The target is isoform 2 of glutathione S-transferase Mu 1, from a family of detoxifying enzymes. Its binding site is a broad, mostly helical surface, with hydrophobic patches bordered by charged residues and loops.

Target sequence: MPMILGYWDIRGLAHAIRLLLEYTDSSYEEKKYTMGDAPDYDRSQWLNEKFKLGLDFPNLPYLIDGAHKITQSNAILCYIARKHNLCGETEEEKIRVDILENQTMDNHMQLGMICYNPEFEKLKPKYLEELPEKLKLYSEFLGKRPWFAGNKGLEKISAYMKSSRFLPRPVFSKMAVWGNK

Starting minibinder, 92 residues: SFFIFMIIQFLSLLDPLPADIELIVVEIMMAKSPEEYDKKLDEFEKSGDDFLNSPDGALADHFGSDDDYDPNKEFMSVFIKATIDLLKNMRN

Predicted complex (target, then binder):
């Protein structure tokens, strides 16, 4: 049976999950929820199902894989990565994966706080000033790449992003005041 | 390996970029040689300049007031330049 990924019809926190599912050739289906337009931003498609799915902490995104019903986007990523031995072999490798996963979530949350804040123009200058150093730290953390020797997994990601299954927009929900254009 | 999982998480940070720009980054990472990587990266840098600042991109766009301010263009400029620098640093 295919896994079921539930999320809004946006990229958001599902982007990395979708990339990982495609990289791993996982059999999955998506349950995409649509938020209504302003001013109500009707969430009833999700709310009508939220407490009926057997999720311990009901939220989006979720992944259902048979008896395993998982919320928290980082938990979903780790679950898929563990099934495919992508979390590292040594303790050092596992520590690096854990650090990056949590740092990436912090960056997503920081950007989200700005993009959904009506006063984003006041917050933007500092975010943009700090962004190059943040990305430089990621570059240093990732290091030089042995993947130059032909990484077939990236071919799967490229093919997915060219496919009709890929959702190129929007990045954030309709409630965002910045970042969707 | 665990490295691809780390790359996928990195690619998710590029989520604010237009999807066709993110695809270019993926295709640069798919390069099979250092020479192909450098060529694709140079092409990306030129395309970013053309989009943001090039004389061709700016010919119809003559600044005279705050009416020409585009907060998304400023964001994209900073993000694209930082991404290019990151890719230059990752080169093996």
């Amino acid at each position: 049976m295919p896994m079921i990924l539930g999320y809004w019809d946006i990229r958001g926190l599902a982007h990395a999950i979708r990339l990982l599912l495609e990289y791993t050739d996982s059999s999955y289906e998506e349950k995409k929820y649509t938020m209504g337009d302003a001013p109500d931003y009707d969430r009833s498609q999700w709310l009508n199902e939220k407490f009926k799915l057997g999720l311990d902490f009901p939220n989006l995104p979720y992944l259902i894989d048979g008896a395993h019903k998982i919320t928290q986007s980082n938990a979903i990523l780790c679950y898929i990565a563990r099934k495919h031995n992508l979390c590292g072999e040594t303790e050092e490798e596992k520590i690096r994966v854990d650090i990056l996963e949590n740092q990436t979530m912090d960056n997503h949350m920081q950007l989200g706080m700005i993009c959904y804040n009506p006063e984003f123009e006041k917050l933007k200058p500092k975010y943009l000033e700090e962004l190059p150093e943040k990305l430089k730290l990621y570059s240093e953390f990732l290091g030089k790449r042995p993947w130059f020797a032909g990484n077939k997994g990236l071919e799967k990601i490229s093919a997915y992003m060219k496919s009709s299954r890929f959702l190129p927009r929007p990045v954030f929900s309709k409630m965002a005041v910045w970042g969707n254009k | 390996s665990f490295f691809i999982f780390m790359i996928i998480q990195f690619l998710s940070l590029l989520d604010p970029l237009p999807a066709d720009i993110e695809l270019i980054v993926v295709e640069i990472m798919m390069a099979k040689s250092p020479e192909e990587y450098d060529k694709k990266l140079d092409e990306f840098e030129k395309s970013g300049d053309d989009f943001l600042n090039s004389p061709d991109g700016a010919l119809a766009d003559h600044f005279g007031s705050d009416d020409d301010y585009d907060p998304n263009k400023e964001f994209m400029s900073v993000f694209i330049k930082a991404t290019i620098d990151l890719l230059k640093n990752m080169r093996n």

All structures and binding outcomes here are computer predictions, and none has been measured. Each round makes one or more replacements in the template, the best binder so far.

## Round 1: Y69Q

Binder Tyr69 hydrogen-bonds to target Lys124. Might you tell me whether Y69Q makes a weaker binder? Not weaker, just equivalent, by prediction. Gln69 finds no lasting partner, which suggests the bond is dispensable. The template stays.

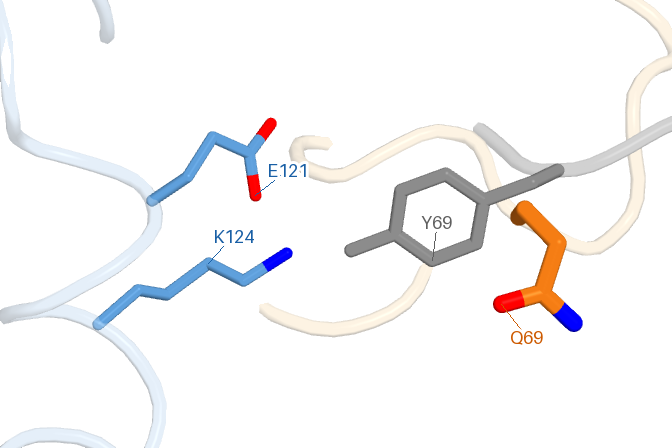
Y69Q, with the old side chain in gray, the new one in orange, and target Glu121 and Lys124 in blue. Only one of the repeated predictions is pictured each time, with dashes for its possible hydrogen bonds; only those that persist from model to model count as bonds in the text.

## Round 2: F3A, I7W, F10W

Binder Phe3 rests on target Arg145, Ile7 grazes target Leu154, and Phe10 meets target Leu142. Do F3A, I7W and F10W together keep, gain or lose binding? They are expected to keep it, so the template stands. Trp7 takes over target Arg145 and Trp10 adds target Tyr138, perhaps offsetting what Ala3 gives up.

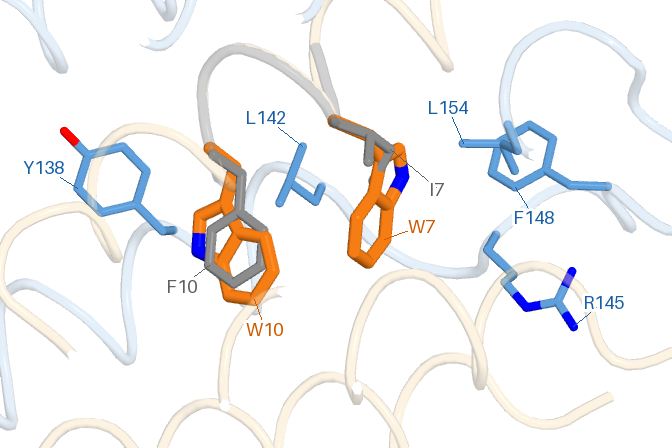
F10W and I7W beside target Tyr138, Leu142 and Arg145.

## Round 3: L23W, N89D, M90E

Binder Leu23 touches target Ser158, Met161 and Lys162, Asn89 bonds to target Ser139 and Lys144, and Met90 covers target Leu142. Do L23W, N89D and M90E undermine the template? Yes, predicted binding falls, and they are dropped. Trp23 retains its neighbors and Glu90 forms hydrogen bonds, but the old contacts at 89 and 90 disappear. That loss may be responsible, though no replacement is tested alone.

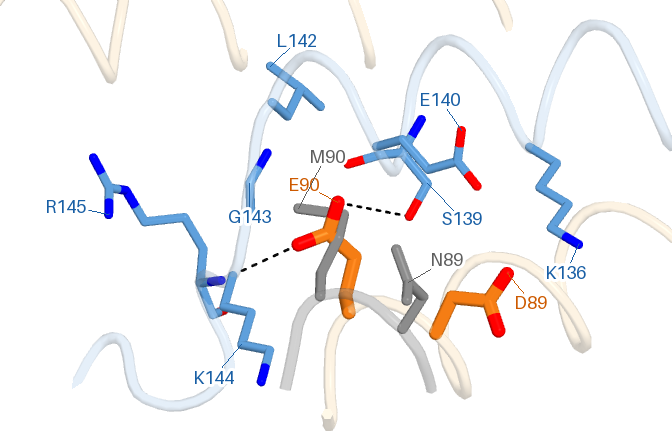
M90E and N89D near target Ser139, Leu142 and Lys144.

## Round 4: I8L

Binder Ile8 nestles among target Ala16, Leu19, Leu20, Tyr23 and Ile157. How would you describe the impact of I8L? Negligible in the prediction, leaving the template unchanged. Leucine reaches all but Ala16, so this hydrophobic patch seems to accept either shape.

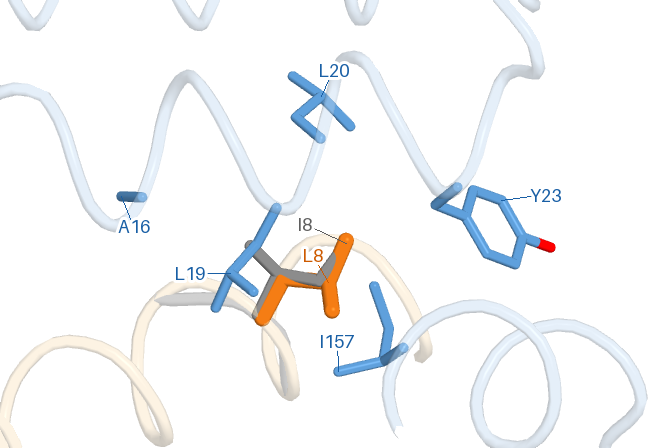
I8L among target Ala16, Leu19, Leu20, Tyr23 and Ile157.

## Round 5: Q9L

Binder Gln9 lies against target Glu101 and bonds to its backbone. Does Q9L weaken binding? No, computed binding is equivalent, and Gln9 remains. Leu9 touches target Leu100 and Glu101, possibly trading the hydrogen bond for nonpolar contact.

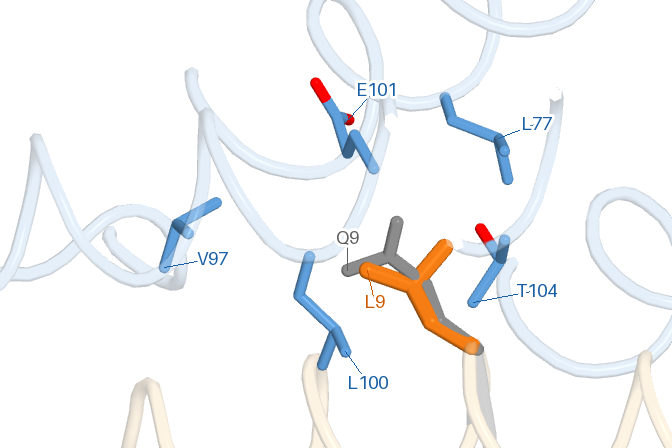
Q9L beside target Leu100 and Glu101.

## Round 6: F79Y

In binder helix 5, Phe79 meets target Leu131 and Leu135. Should F79Y keep, gain or lose binding? It is predicted to keep it, and the template holds. Tyr79 touches only Leu131, and its hydroxyl apparently has little to offer among leucines.

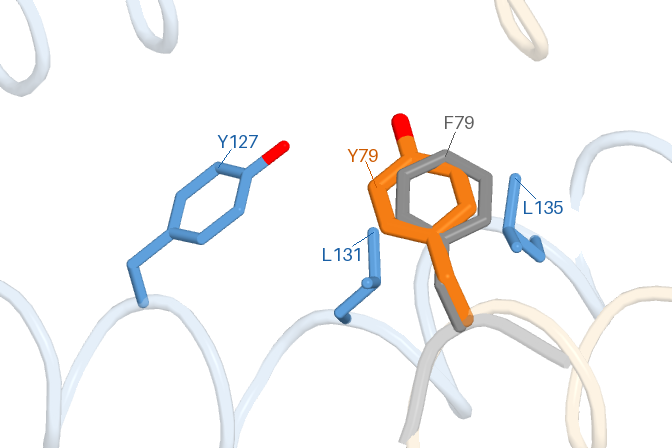
F79Y near target Leu131 and Leu135.

## Round 7: Q9K, V26T, P71W

Binder Gln9 bonds to target Glu101, Val26 contacts target Ile157 and Ser158, and Pro71 skims target Glu121, Lys124 and Trp178. Do Q9K, V26T and P71W undermine the interface? No, the modelled variant keeps pace without displacing the template. Lys9 bonds to target Thr104, Thr26 shifts to target Met161, and Trp71 reaches a patch including target Leu111 and Trp178. Losses elsewhere, such as binder Ser12's bond to target His108, may cancel these gains.

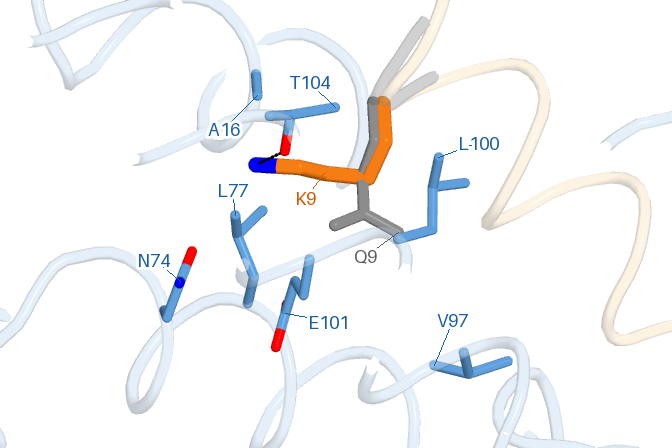
Q9K among target Leu77, Leu100, Glu101 and Thr104.

## Round 8: L11M, E22V, M90W

Binder Leu11 touches target Leu19, Glu22 forms a salt bridge with target Arg11 and a hydrogen bond with target His15, and Met90 meets target Leu142. What impact do L11M, E22V and M90W have? A negligible one, as computed, so none is kept. Val22 forfeits those polar bonds, while Met11 adds target Ile157 and Trp90 covers target Ser139, Leu142 and Arg145. The extra packing plausibly compensates.

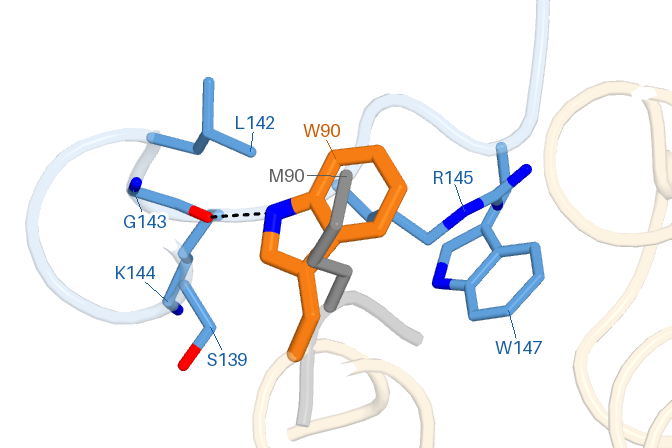
M90W beside target Ser139, Leu142 and Arg145.

## Round 9: S1L, Y69N, M90H

Binder Ser1 brushes target Leu86, Tyr69 bonds to target Lys124, and Met90 rests on target Leu142. Do S1L, Y69N and M90H make a weaker binder? Yes, weaker by prediction, and the template stays. Leu1 remains peripheral and Asn69 disengages. His90 leaves target Leu142 and bonds to target Ser139, while binder Asn89 loses its hold on target Ser139 and Lys144. The echo of round 3 suggests this end is sensitive, without isolating a cause.

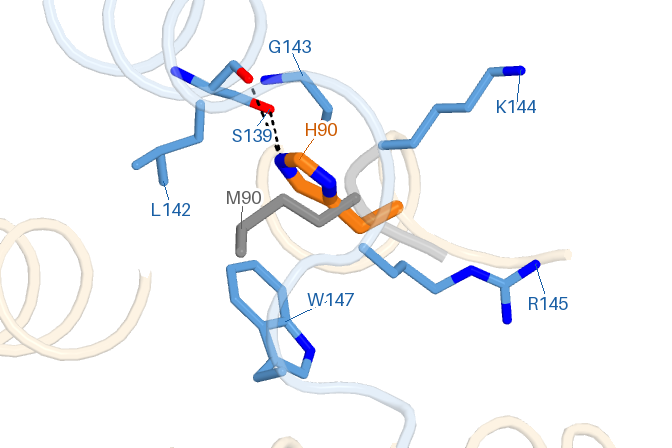
M90H near target Ser139, Leu142, Gly143 and Trp147.

## Round 10: I4T

Binder Ile4 sits against target Tyr23 and Leu154. Would you expect I4T to keep, gain or lose binding? The prediction is that it keeps it, so Ile4 is retained. Thr4 touches only Tyr23, and a new bond from binder Ser1's backbone to that tyrosine may make up the difference.

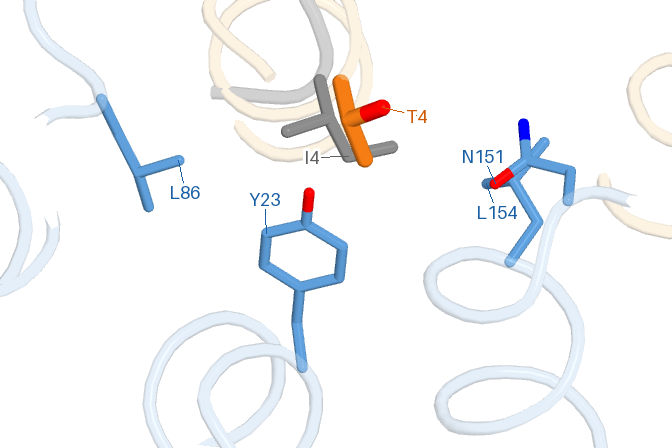
I4T beside target Tyr23 and Leu154.

## Round 11: D15Q

Asp15, in a binder loop, forms a salt bridge with target Arg11 and touches target His15. Does D15Q undermine what the template does well? No, it builds on it: predicted binding improves, and this becomes the template. Gln15 keeps both neighbors, reaches target Val171 and bonds to the backbone of target Gly12. Reach and a hydrogen-bond donor seem worth more here than negative charge.

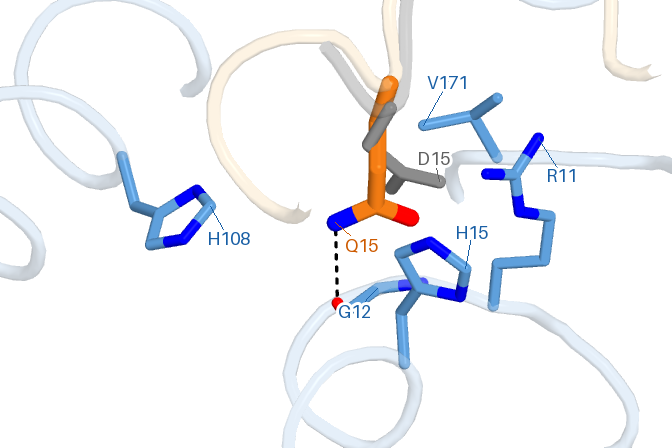
D15Q among target Arg11, Gly12, His15 and Val171.

## Round 12: V78I

Binder Val78 now leans on target Leu128. How does V78I affect binding? Negligibly, the computation suggests, so Val78 stays. Ile78 meets target Leu131 and Pro132 instead, apparently exchanging one hydrophobic resting place for another.

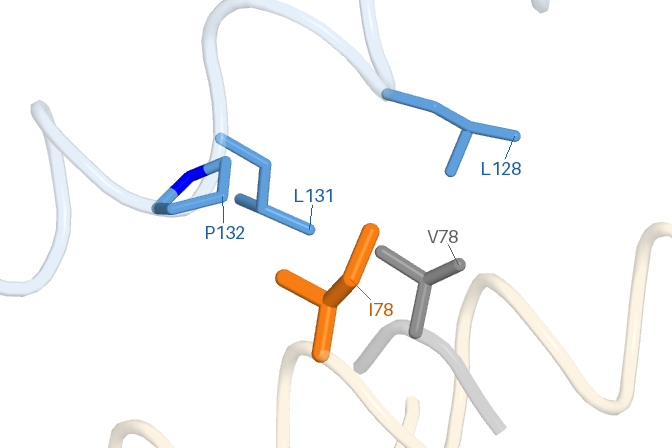
V78I near target Leu128, Leu131 and Pro132.

## Round 13: F3D, Q15Y, M29I

Binder Phe3 touches target Pro146, Gln15 bonds to target Gly12, and Met29's backbone bonds to target Arg145. Is the binder weaker with F3D, Q15Y and M29I? It is predicted to be equivalent, and the template stands. Asp3 loses contact, Tyr15 spreads toward target His108, Leu111 and Phe172, and Ile29 meets target Phe148 and Leu154. Position 15 appears to have room for a ring, though opposing effects could be hidden.

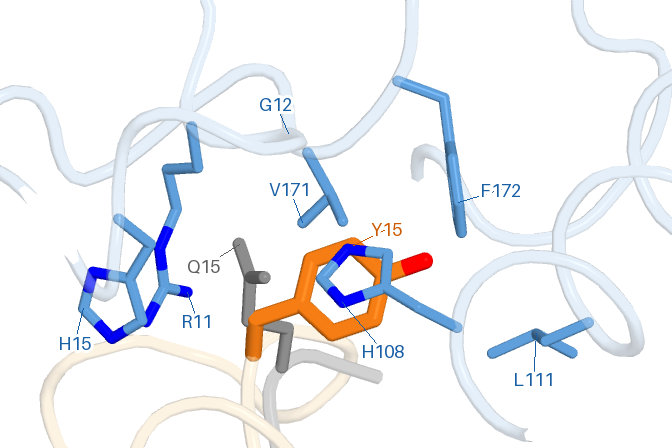
Q15Y among target Arg11, His108, Leu111 and Phe172.

## Round 14: L86A

Binder Leu86 presses against target Leu135 and Ser139. Is L86A likely to keep, gain or lose binding? It is predicted to gain, and joins the template. Ala86 touches only Leu135, while binder Phe3 picks up target Leu142. The contacts do not clearly explain the gain, although a smaller side chain may relieve crowding.

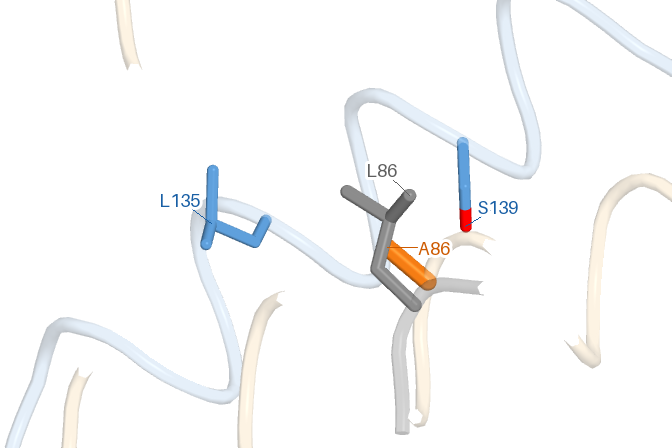
L86A beside target Leu135 and Ser139.

## Round 15: F10W

Binder Phe10 now lies on target Tyr138 and Leu142. Does F10W undermine that fit? No, modelled binding keeps pace, and Phe10 remains. Trp10 has the same partners, suggesting the smaller ring is enough.

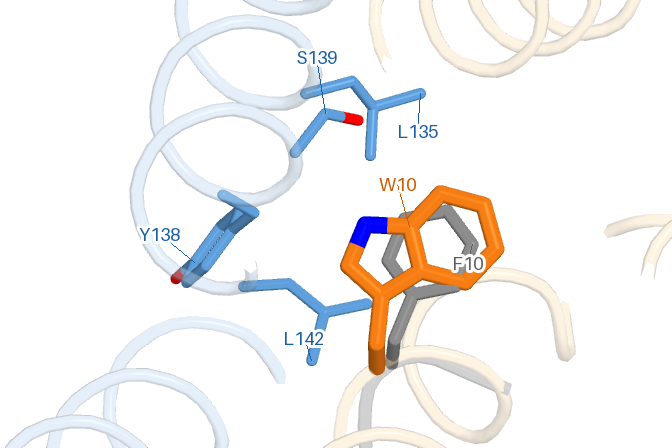
F10W against target Tyr138 and Leu142.

## Round 16: I4V, M29F, P71S

Binder Ile4 touches target Tyr23, Met29's backbone bonds to target Arg145, and Pro71 hardly reaches target Glu121 and Lys124. How would you judge the impact of I4V, M29F and P71S? Strongly positive in the prediction, and all enter the template. Val4 adds target Asn151, Phe29 lies on target Arg145 and gains a backbone bond to Asn151, and Ser71 hydrogen-bonds to both Glu121 and Lys124. A closer fit to the target loop and better polar pairing may both help, but the credit cannot be divided.

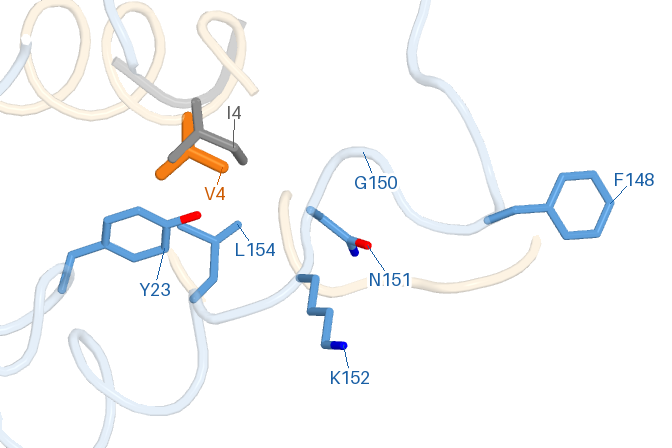
I4V beside target Tyr23 and Asn151.

## Round 17: N72D

Binder Asn72 hydrogen-bonds to target Lys124 and Trp178. Might N72D make a weaker binder? Just an equivalent one, as computed, so Asn72 stays. Asp72 keeps the Trp178 bond and forms a salt bridge with Lys124, but repulsion from nearby target Glu121 may cancel the benefit.

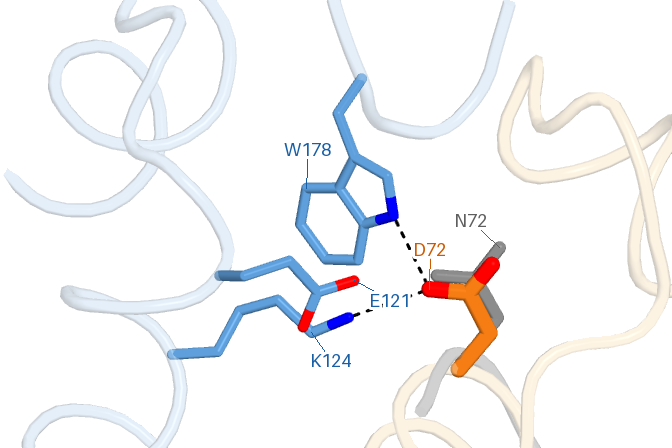
N72D among target Glu121, Lys124 and Trp178.

## What the target wants

The best design carries I4V, D15Q, M29F, P71S and L86A, and its predicted binding is far better than that of the start.

Final sequence: SFFVFMIIQFLSLLQPLPADIELIVVEIFMAKSPEEYDKKLDEFEKSGDDFLNSPDGALADHFGSDDDYDSNKEFMSVFIKATIDALKNMRN

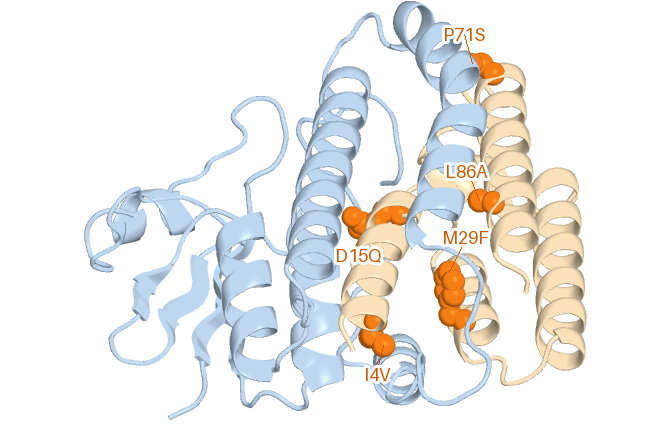
The final complex, with the target in pale blue, the binder in pale orange, and side chains that differ from the start as orange spheres.

The predictions favor a hydrophobic first helix, with binder Phe2, Phe5, Met6, Ile8 and Phe10 covering the surface around target Leu20, Val97 and Leu142. Binder Leu23, Val26, Phe75 and Phe79 extend that packing. Several of these positions are never varied, so their role is inferred from contacts, and extra bulk at 10, 78 or 79 brings no predicted gain.

The clearest single preferences in the binder are glutamine over aspartate at 15, within reach of the target's backbone, and small alanine over leucine at 86. Valine at 4, an aromatic ring at 29 and a small polar serine at 71 are favored as a set.

Near the binder's end, the predictions favor Asn89 bonded to target Ser139 and Lys144, and a large hydrophobic residue at 90 against target Leu142. They disfavor the combinations that put glutamate or histidine at 90 and give up those contacts.